# Exploring a nanobody's interface with a GIY-YIG domain protein

The starting design is a 124-residue nanobody that sits over an acidic loop and two nearby helices of its target, a GIY-YIG domain-containing protein from unclassified Candidatus Omnitrophota. All structures and binding changes here are computational predictions, not observations.

Target sequence: MAISYLLEIENEREKYIKIGGLGRLKFKKGTYIYVGSAKRNLIHRIKRHLRKEKKYFWHIDYFLKEKQVKIKRVWKTSEEECQVAAFLSGYAETVERFGSSDCKCRGHLFYVNSQNLSSLLKRIKADEIQI

Starting nanobody: DVQLVESGGGLVHPGGSLRLSCAASGRTSSIYGMGWFRQAPGKDREFVAAISRGGAFTKYADSVQGRFTISRDNDKNSVYLQMNSLKPEDTAVYYCAARKRGIMARAADKYPYWGRGTQVTVSS

Structure prediction before any mutation:
């Protein structure tokens, strides 16, 4: 059974970034939420996301390798990854097709209003992971 | 490989309450969302309520909104339906259903696992 996690990401300046096969996309300054899941090794997965030195494997790897892009906090939830993505798409701007090649979701990266983030996380019963 | 067993049905007067339980056993790691459906004699099976894997999201049929509450306890692999303000129209066999991975759904064909049902009768 997979555990869903959320990466709370800060992008410190607007930049165009090449995201694998999606091409070059514009990323605004501000707060992003990435939704993923891990079957057994959640902490190992999170530590991989925190490293800058790694091979490009997922769309999120291209975004996280940027110097201005930093993981601020990590959250987990008992909700399913695609259910969380569907929920967030109603409250935040979706980065289309980002991280969704294996599912029918519009995308798994969201540009969020940082002032609304706490209430959204409470609604999905997300708990912060201490790294 | 997954078994669902409903309990808590019975006979109750109009305006009364019942609490249905559904216990899951077997390969419960295959279970993601859960729900309740019902079927009255001579009618099609209809959606009653659904709950997401983590319990944060619920859906209800319009006919039961405000009267019925679905909940779950993942430690006990169980889902519950609290039925208040019961009406004769609520008389039916109530079925517990479970789905695999996906998004919460109202359609019965999205649920591969079903219990045998429990009878609820609302009558004076």
């Amino acid at each position: 059974m997979a555990i869903s996690y959320l990466l709370e990401i800060e992008n410190e300046r607007e930049k165009y970034i090449k995201i694998g096969g999606l091409g070059r996309l514009k990323f605004k300054k501000g707060t992003y939420i990435y939704v993923g899941s891990a079957k057994r090794n959640l902490i190992h997965r999170i530590k991989r996301h925190l490293r800058k030195e790694k091979k490009y494997f997922w769309h999120i790897d291209y975004f996280l390798k940027e110097k201005q892009v930093k993981i601020k906090r990590v959250w987990k939830t008992s909700e399913e990854e695609c259910q969380v993505a569907a929920f967030l798409s109603g409250y935040a701007e979706t980065v289309e097709r980002f991280g969704s090649s294996d599912c029918k979701c519009r995308g798994h990266l969201f540009y969020v209003n940082s002032q609304n983030l706490s209430s959204l996380l409470k609604r999905i019963k997300a708990d912060e992971i201490q790294i | 490989d997954v078994q669902l067993v409903e309990s808590g049905g019975g006979l109750v007067h109009p305006g009364g309450s019942l609490r249905l339980s559904c216990a899951a056993s077997g390969r419960t790691s295959s279970i993601y969302g859960m729900g309740w459906f019902r079927q009255a004699p001579g009618k099609d099976r209809e959606f009653v309520a659904a709950i997401s894997r983590g319990g944060a999201f619920t859906k209800y049929a319009d006919s039961v909104q405000g009267r019925f509450t679905i909940s779950r306890d993942n430690d006990k692999n169980s889902v519950y339906l609290q039925m208040n303000s019961l009406k004769p129209e609520d008389t039916a066999v109530y079925y517990c259903a479970a789905r695999k991975r996906g998004i919460m759904a109202r359609a019965a064909d999205k649920y591969p696992y079903w219990g045998r049902g429990t009878q609820v009768t609302v009558s004076s």

Numbering runs sequentially along each chain, with no antibody scheme. The nanobody's CDR2 loop gathers around target E79, hydrogen bonding to it through S52 and the backbones of G54, G55 and A56. Next door, target E80 receives a salt bridge from R99 and a backbone hydrogen bond from G102, both in CDR3, while Y32 of CDR1 rests against it. Binder F57 and I103 cover the helical surface around target Q83, which also hydrogen bonds to the backbone of binder M104.

Each design is built on and compared with the reference, the best design so far.

## 1. G55V/I103L

The prediction for G55V/I103L is a large setback. In the reference, G55 bonds through its backbone to target E79, and I103 lies against target C82 and Q83. The variant has no reliable placement, so there are no new contacts to read. Branched valine may strain the CDR2 turn, but this pair alone cannot assign blame.

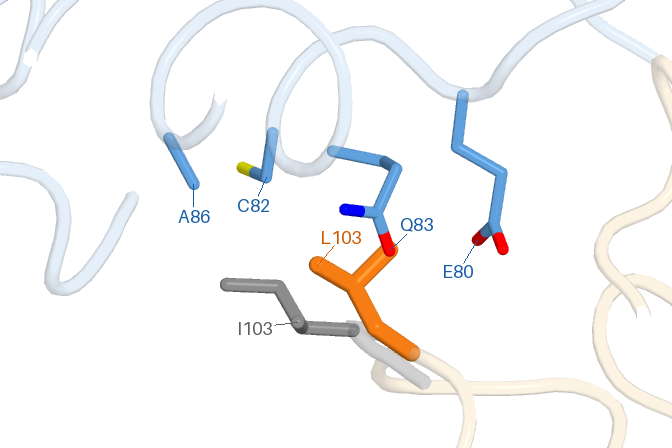
I103L laid onto the earlier pose near target C82 and Q83, with the old side chain gray, the new one orange and target residues blue. The close-ups each come from a single predicted structure, whose polar contacts are dashed; the description keeps to bonds found in a majority of the models.

## 2. G54N/G55V

Once G54N/G55V is in the sequence, predicted affinity is far lower. Both glycines offer backbone hydrogen bonds to target E79, and with them replaced no convincing complex emerges. Glycine allows backbone angles that most residues resist, so the loop may no longer curl around the carboxylate.

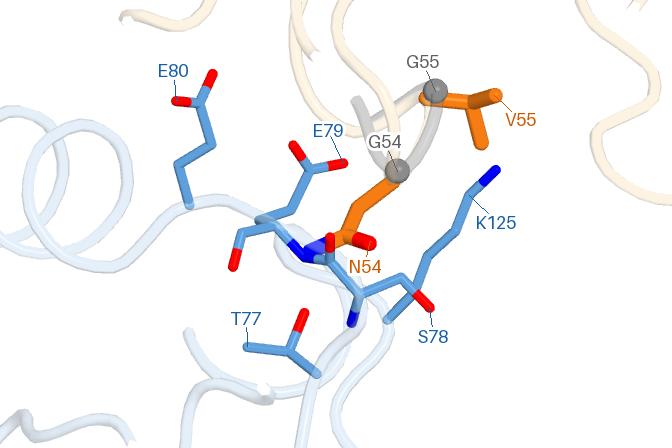
G54N/G55V laid onto the earlier pose, near target S78, E79 and E80.

## 3. R53Y/A56S

Here the binder carries R53Y/A56S and is predicted to outperform the reference. R53 touches target M1 and E80 and bonds to the backbone of target A2, S78 and E79; Y53 keeps only the E80 packing. S56 loses alanine's contact with target K125 but keeps the backbone bond to E79 and adds one from its hydroxyl. Binder R101 also ends up near the like-charged target K39.

The extra bond to a carboxylate is a plausible source of the gain, though neither change is isolated. Both carry forward into the new reference.

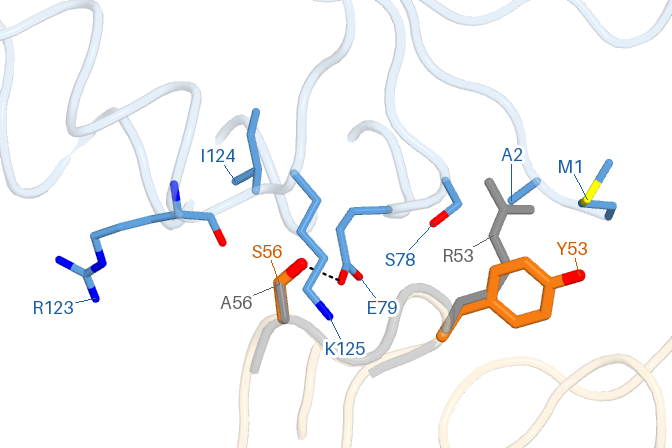
R53Y/A56S with target M1, S78, E79, I124 and K125.

## 4. G54R/F57W

For G54R/F57W, the computed result is a major step back. G54 bonds to target E79, while F57 nestles among target E79, Q83, F87 and I124. The variant cannot be placed with confidence. Both replacements add bulk, and either could crowd its site.

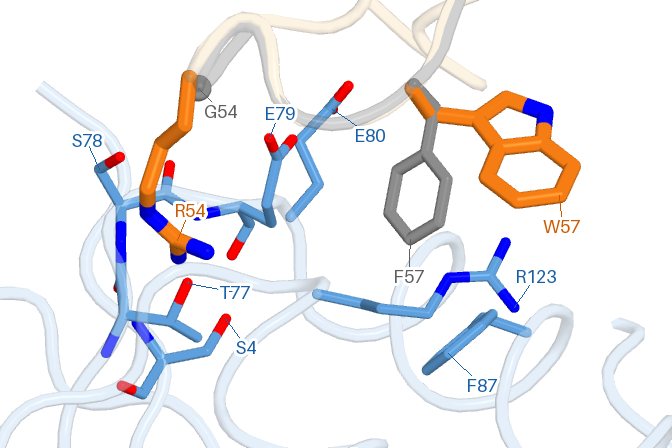
G54R/F57W laid onto the earlier pose, near target E79, E80 and F87.

## 5. S56Y

With S56Y in place, affinity is expected to be lower. Tyrosine keeps the backbone bond and packing with target E79, but gives up serine's side-chain bond and touches target K125 instead of I124. Its hydroxyl probably sits too far from the backbone to do serine's job.

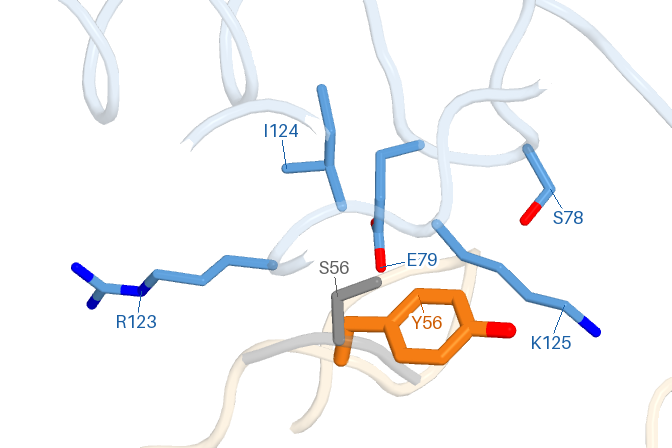
S56Y with target E79, I124 and K125.

## 6. Y32L/G102P

This design carries Y32L/G102P and falls far short of the reference in modelled binding. L32 loses tyrosine's contact with target E80 and finds no stable substitute. P102 touches E80, but proline has no amide hydrogen to donate, and the backbone bond disappears. Binder R99 loses its salt bridge too, and Y53 shifts from target E80 to S78, suggesting that the whole arrangement around E80 is disturbed.

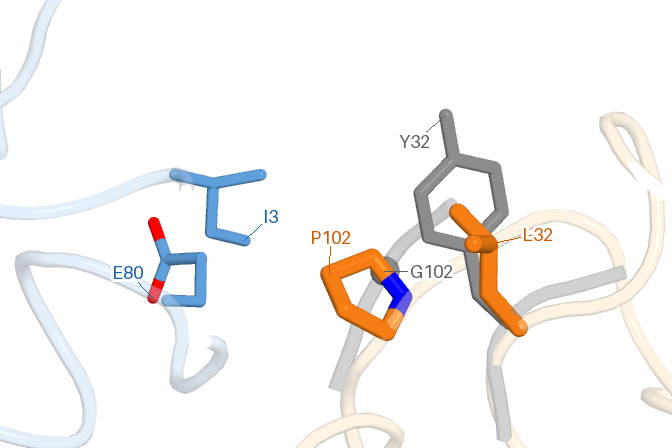
Y32L/G102P near target I3 and E80, with the old binder laid onto the new pose.

## 7. G54Y

The verdict on G54Y is a large predicted loss. Glycine's backbone bonds to target E79, whereas the tyrosine variant yields no trustworthy binding geometry. Because this change comes alone, it suggests that position 54 needs glycine's small size or backbone freedom, consistent with the designs containing asparagine and arginine there.

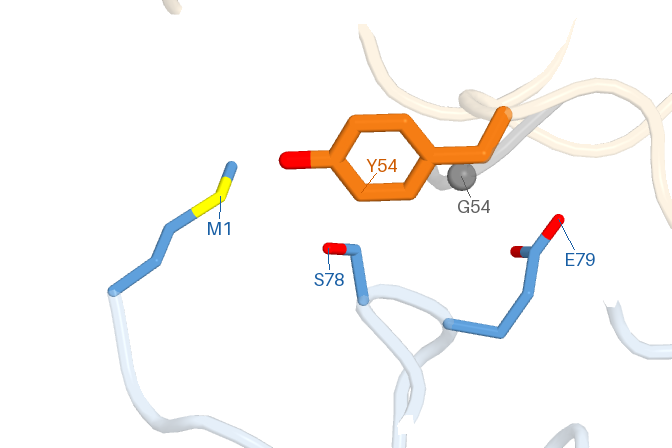
G54Y with target M1, S78 and E79.

## 8. Y53H/R101Q

Once Y53H/R101Q is introduced, computed affinity drops sharply. H53 trades packing against target E80 for contact with target M1 and a bond to the S78 backbone. Q101 removes the like-charge pairing with target K39 and only grazes E80. Meanwhile binder Y32 moves from E80 to M1, the R99 salt bridge breaks, and I103 leaves target C82. Any relief from repulsion seems outweighed by these losses.

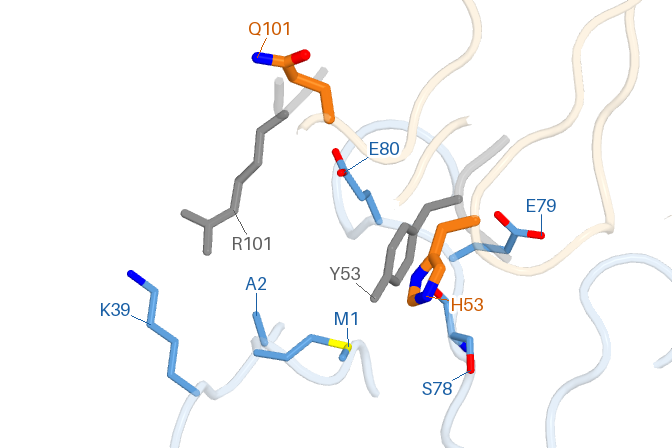
Y53H/R101Q with target M1, K39, S78 and E80.

## 9. R99T/G102V

Carrying R99T/G102V, the binder is predicted to underperform the reference by a wide margin. Short, neutral T99 cannot replace the salt bridge to target E80. V102 leans on target E80 and Q83 without glycine's backbone bond, while Y53 loses E80 and I103 loses target C82. Nonpolar contact appears a poor exchange for polar partners of a charged group.

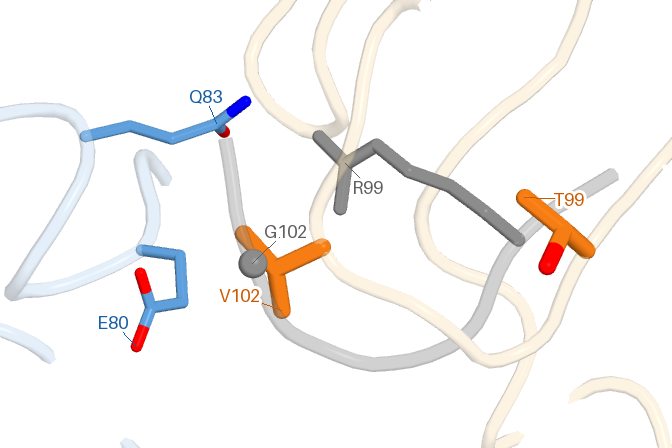
R99T/G102V with target E80 and Q83.

## 10. G102S/I103Y

G102S/I103Y comes out as a severe setback in predicted binding. S102 hydrogen bonds to target Q83 and touches E80, but the backbone bond to E80 is gone. Y103 keeps target Q83 and loses C82. Binder Y32, Y53 and R99 also lose their interactions with E80, which the new bond apparently cannot offset.

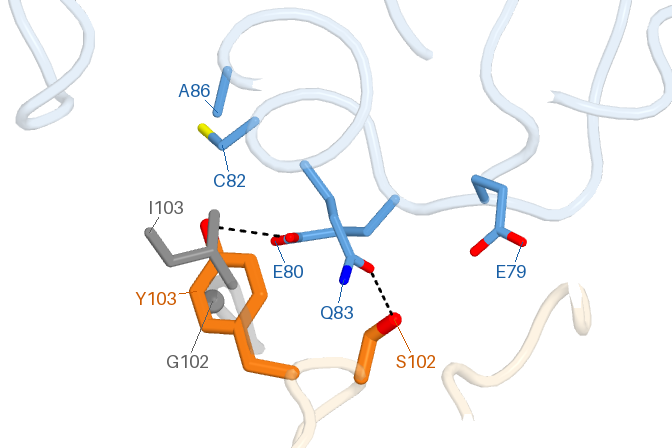
G102S/I103Y with target E80, C82 and Q83.

## 11. I103L

With I103L alone, expected affinity is about unchanged. Leucine covers target C82 and Q83 as isoleucine does, although binder Y53 slips off target E80. Either aliphatic shape seems to suit this patch, which points to G55V as the likely problem in design 1. The reference keeps I103.

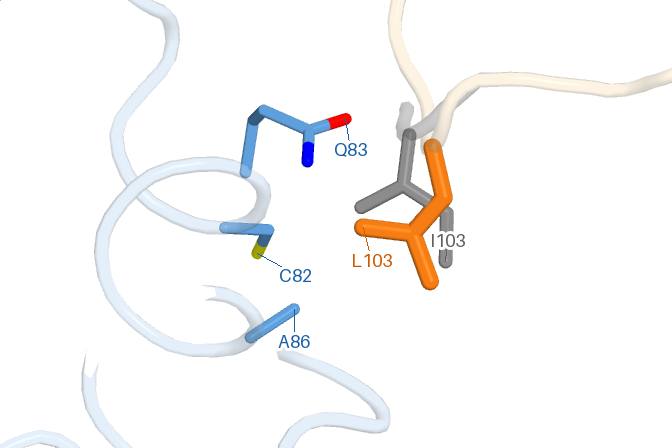
I103L with target C82, Q83 and A86.

## 12. G33A

Here the binder carries G33A, and its predicted binding trails the reference badly. G33 in CDR1 only brushes target E80, and alanine makes no lasting target contact. Elsewhere, E80 loses the R99 salt bridge and Y53 packing, while binder S52 and I103 pick up target Q83 and A86, respectively. The added methyl may displace neighbouring residues that hold E80.

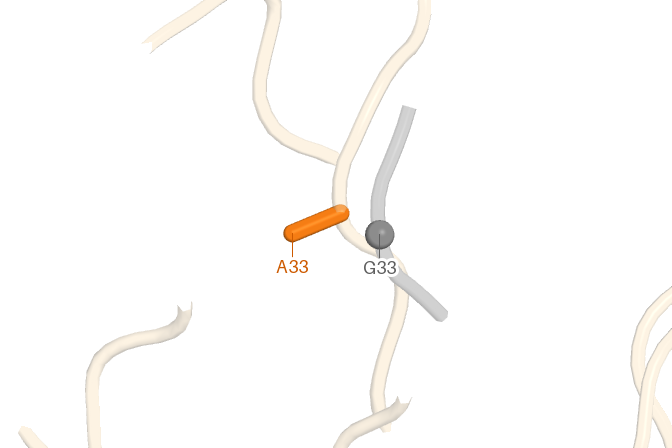
G33A, with no target residue close enough to be drawn.

## 13. G55A

The prediction for G55A is an improvement. A55 keeps glycine's backbone bond to target E79, and binder Y53 loses its packing against target E80, so the contacts do not explain the gain. Perhaps a methyl steadies the turn where valine is too bulky. This design becomes the reference, carrying R53Y/G55A/A56S.

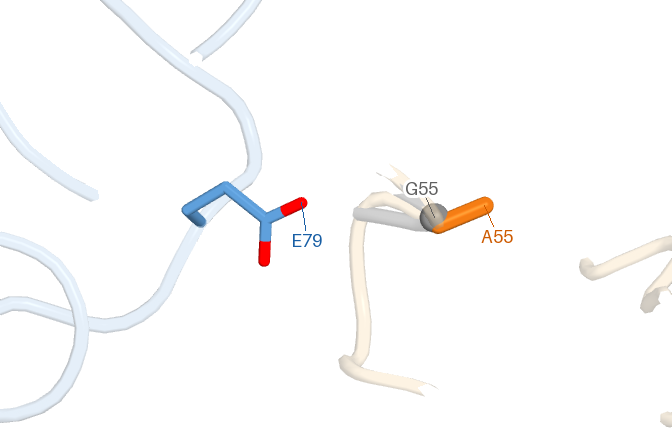
G55A with target E79.

## 14. S56G

Once S56G is in the sequence, modelled affinity is much lower. Serine holds target E79 through both backbone and hydroxyl; with glycine, no dependable complex is found. Losing the hydroxyl may be only part of the cost, since the starting design docks with alanine here. Glycine might also leave the loop too flexible.

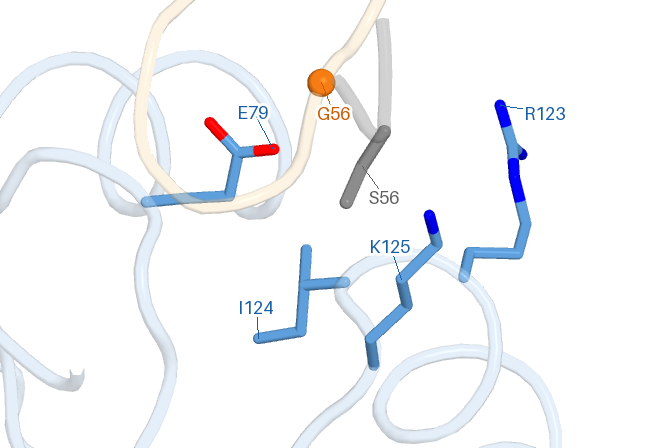
S56G laid onto the earlier pose, near target E79, I124 and K125.

## 15. S56Y

This binder carries S56Y, now beside A55, and is predicted to bind far more weakly than the reference. Y56 lies against target E79, I124 and K125 but makes neither of serine's hydrogen bonds. Target E80 also loses its links to binder R99 and G102, and I103 shifts from target Q83 to A86. The disruption is wider than in design 5, perhaps because the A55 loop absorbs bulk less easily.

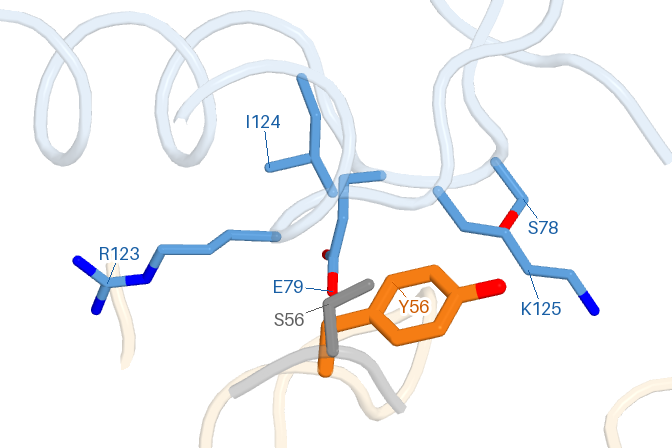
S56Y with target S78, E79, I124 and K125.

## 16. Y32R

For Y32R, the computed outcome is a large setback. The reference's tyrosine rests against target I3 and E80, while the arginine variant has no reliable docking position. A positive charge near E80 might look attractive, but the ring's shape and packing appear to matter more.

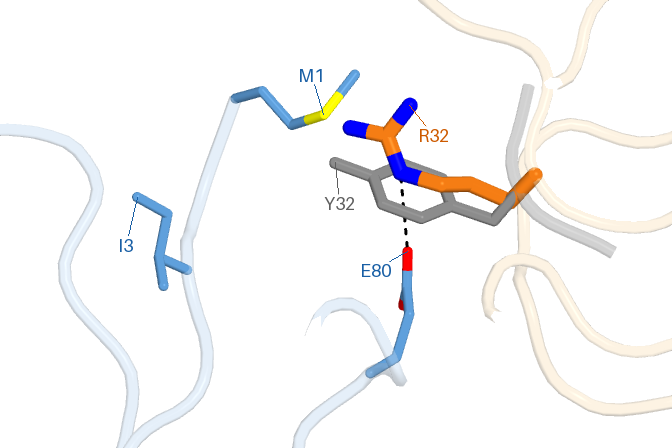
Y32R with target M1, I3 and E80.

## 17. S52I

With S52I in place, predicted affinity falls steeply. Serine hydrogen bonds to target E79, and the variant's placement is too uncertain to give contacts. Isoleucine removes the hydroxyl and probably pushes nonpolar bulk into a tight, polar site.

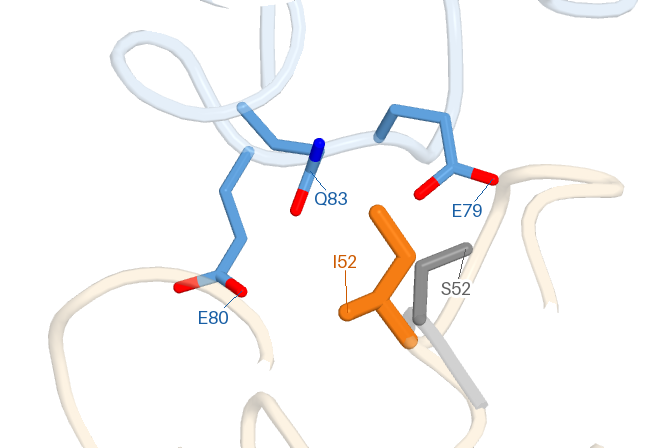
S52I laid onto the earlier pose, near target E79, E80 and Q83.

## 18. Y53F

Carrying Y53F, the binder ranks far below the reference in predicted binding. Y53 sits against target I3 in this reference, and removing just its hydroxyl leaves no credible bound arrangement. That hydroxyl has no identified hydrogen bond to the target, so the contacts leave this result unexplained.

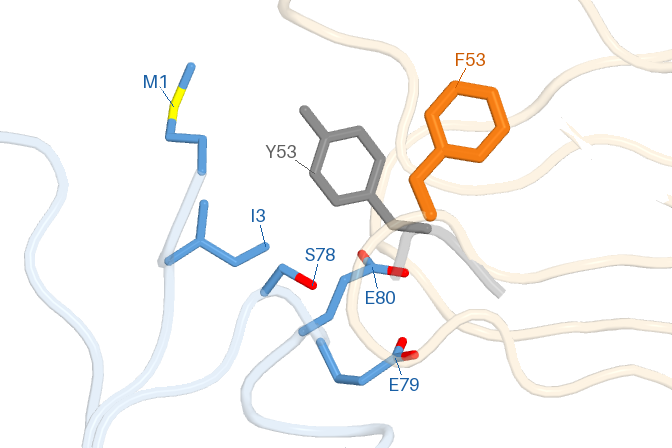
Y53F laid onto the earlier pose, near target M1, I3 and E80.

## What this target wants from a binder

The best design overall is design 13, carrying R53Y/G55A/A56S. It is predicted to bind better than the start, with moderate confidence in its modelled interface.

Final sequence: DVQLVESGGGLVHPGGSLRLSCAASGRTSSIYGMGWFRQAPGKDREFVAAISYGASFTKYADSVQGRFTISRDNDKNSVYLQMNSLKPEDTAVYYCAARKRGIMARAADKYPYWGRGTQVTVSS

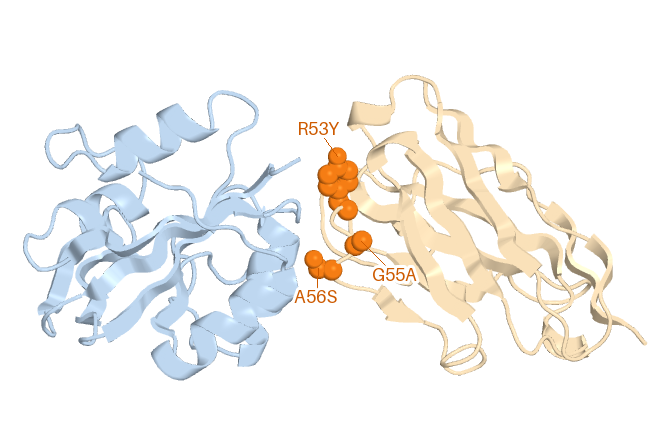
The whole final complex, with the target pale blue, the binder pale orange and side chains that differ from the start as orange spheres.

The predictions favor a compact CDR2 turn that surrounds target E79 with hydrogen bonds: serine at binder positions 52 and 56, glycine at 54 and alanine at 55. Large or branched side chains at these positions fare poorly, as does glycine at 56. Tyrosine is the preferred residue at 53, and phenylalanine is no safe substitute.

Around target E80, they favor the binder's R99 salt bridge, G102 backbone bond and Y32 ring, with glycine kept at 33. Positions 99 and 102 change only in pairs, so their individual roles are inferred, but every design seen to lose the salt bridge has much weaker predicted binding.

On the target's helices, the favored designs keep aromatic F57, isoleucine or leucine at 103, and the M104 backbone bond to target Q83. Above all, the predictions argue against gaining packing at the expense of polar bonds to target E79 and E80.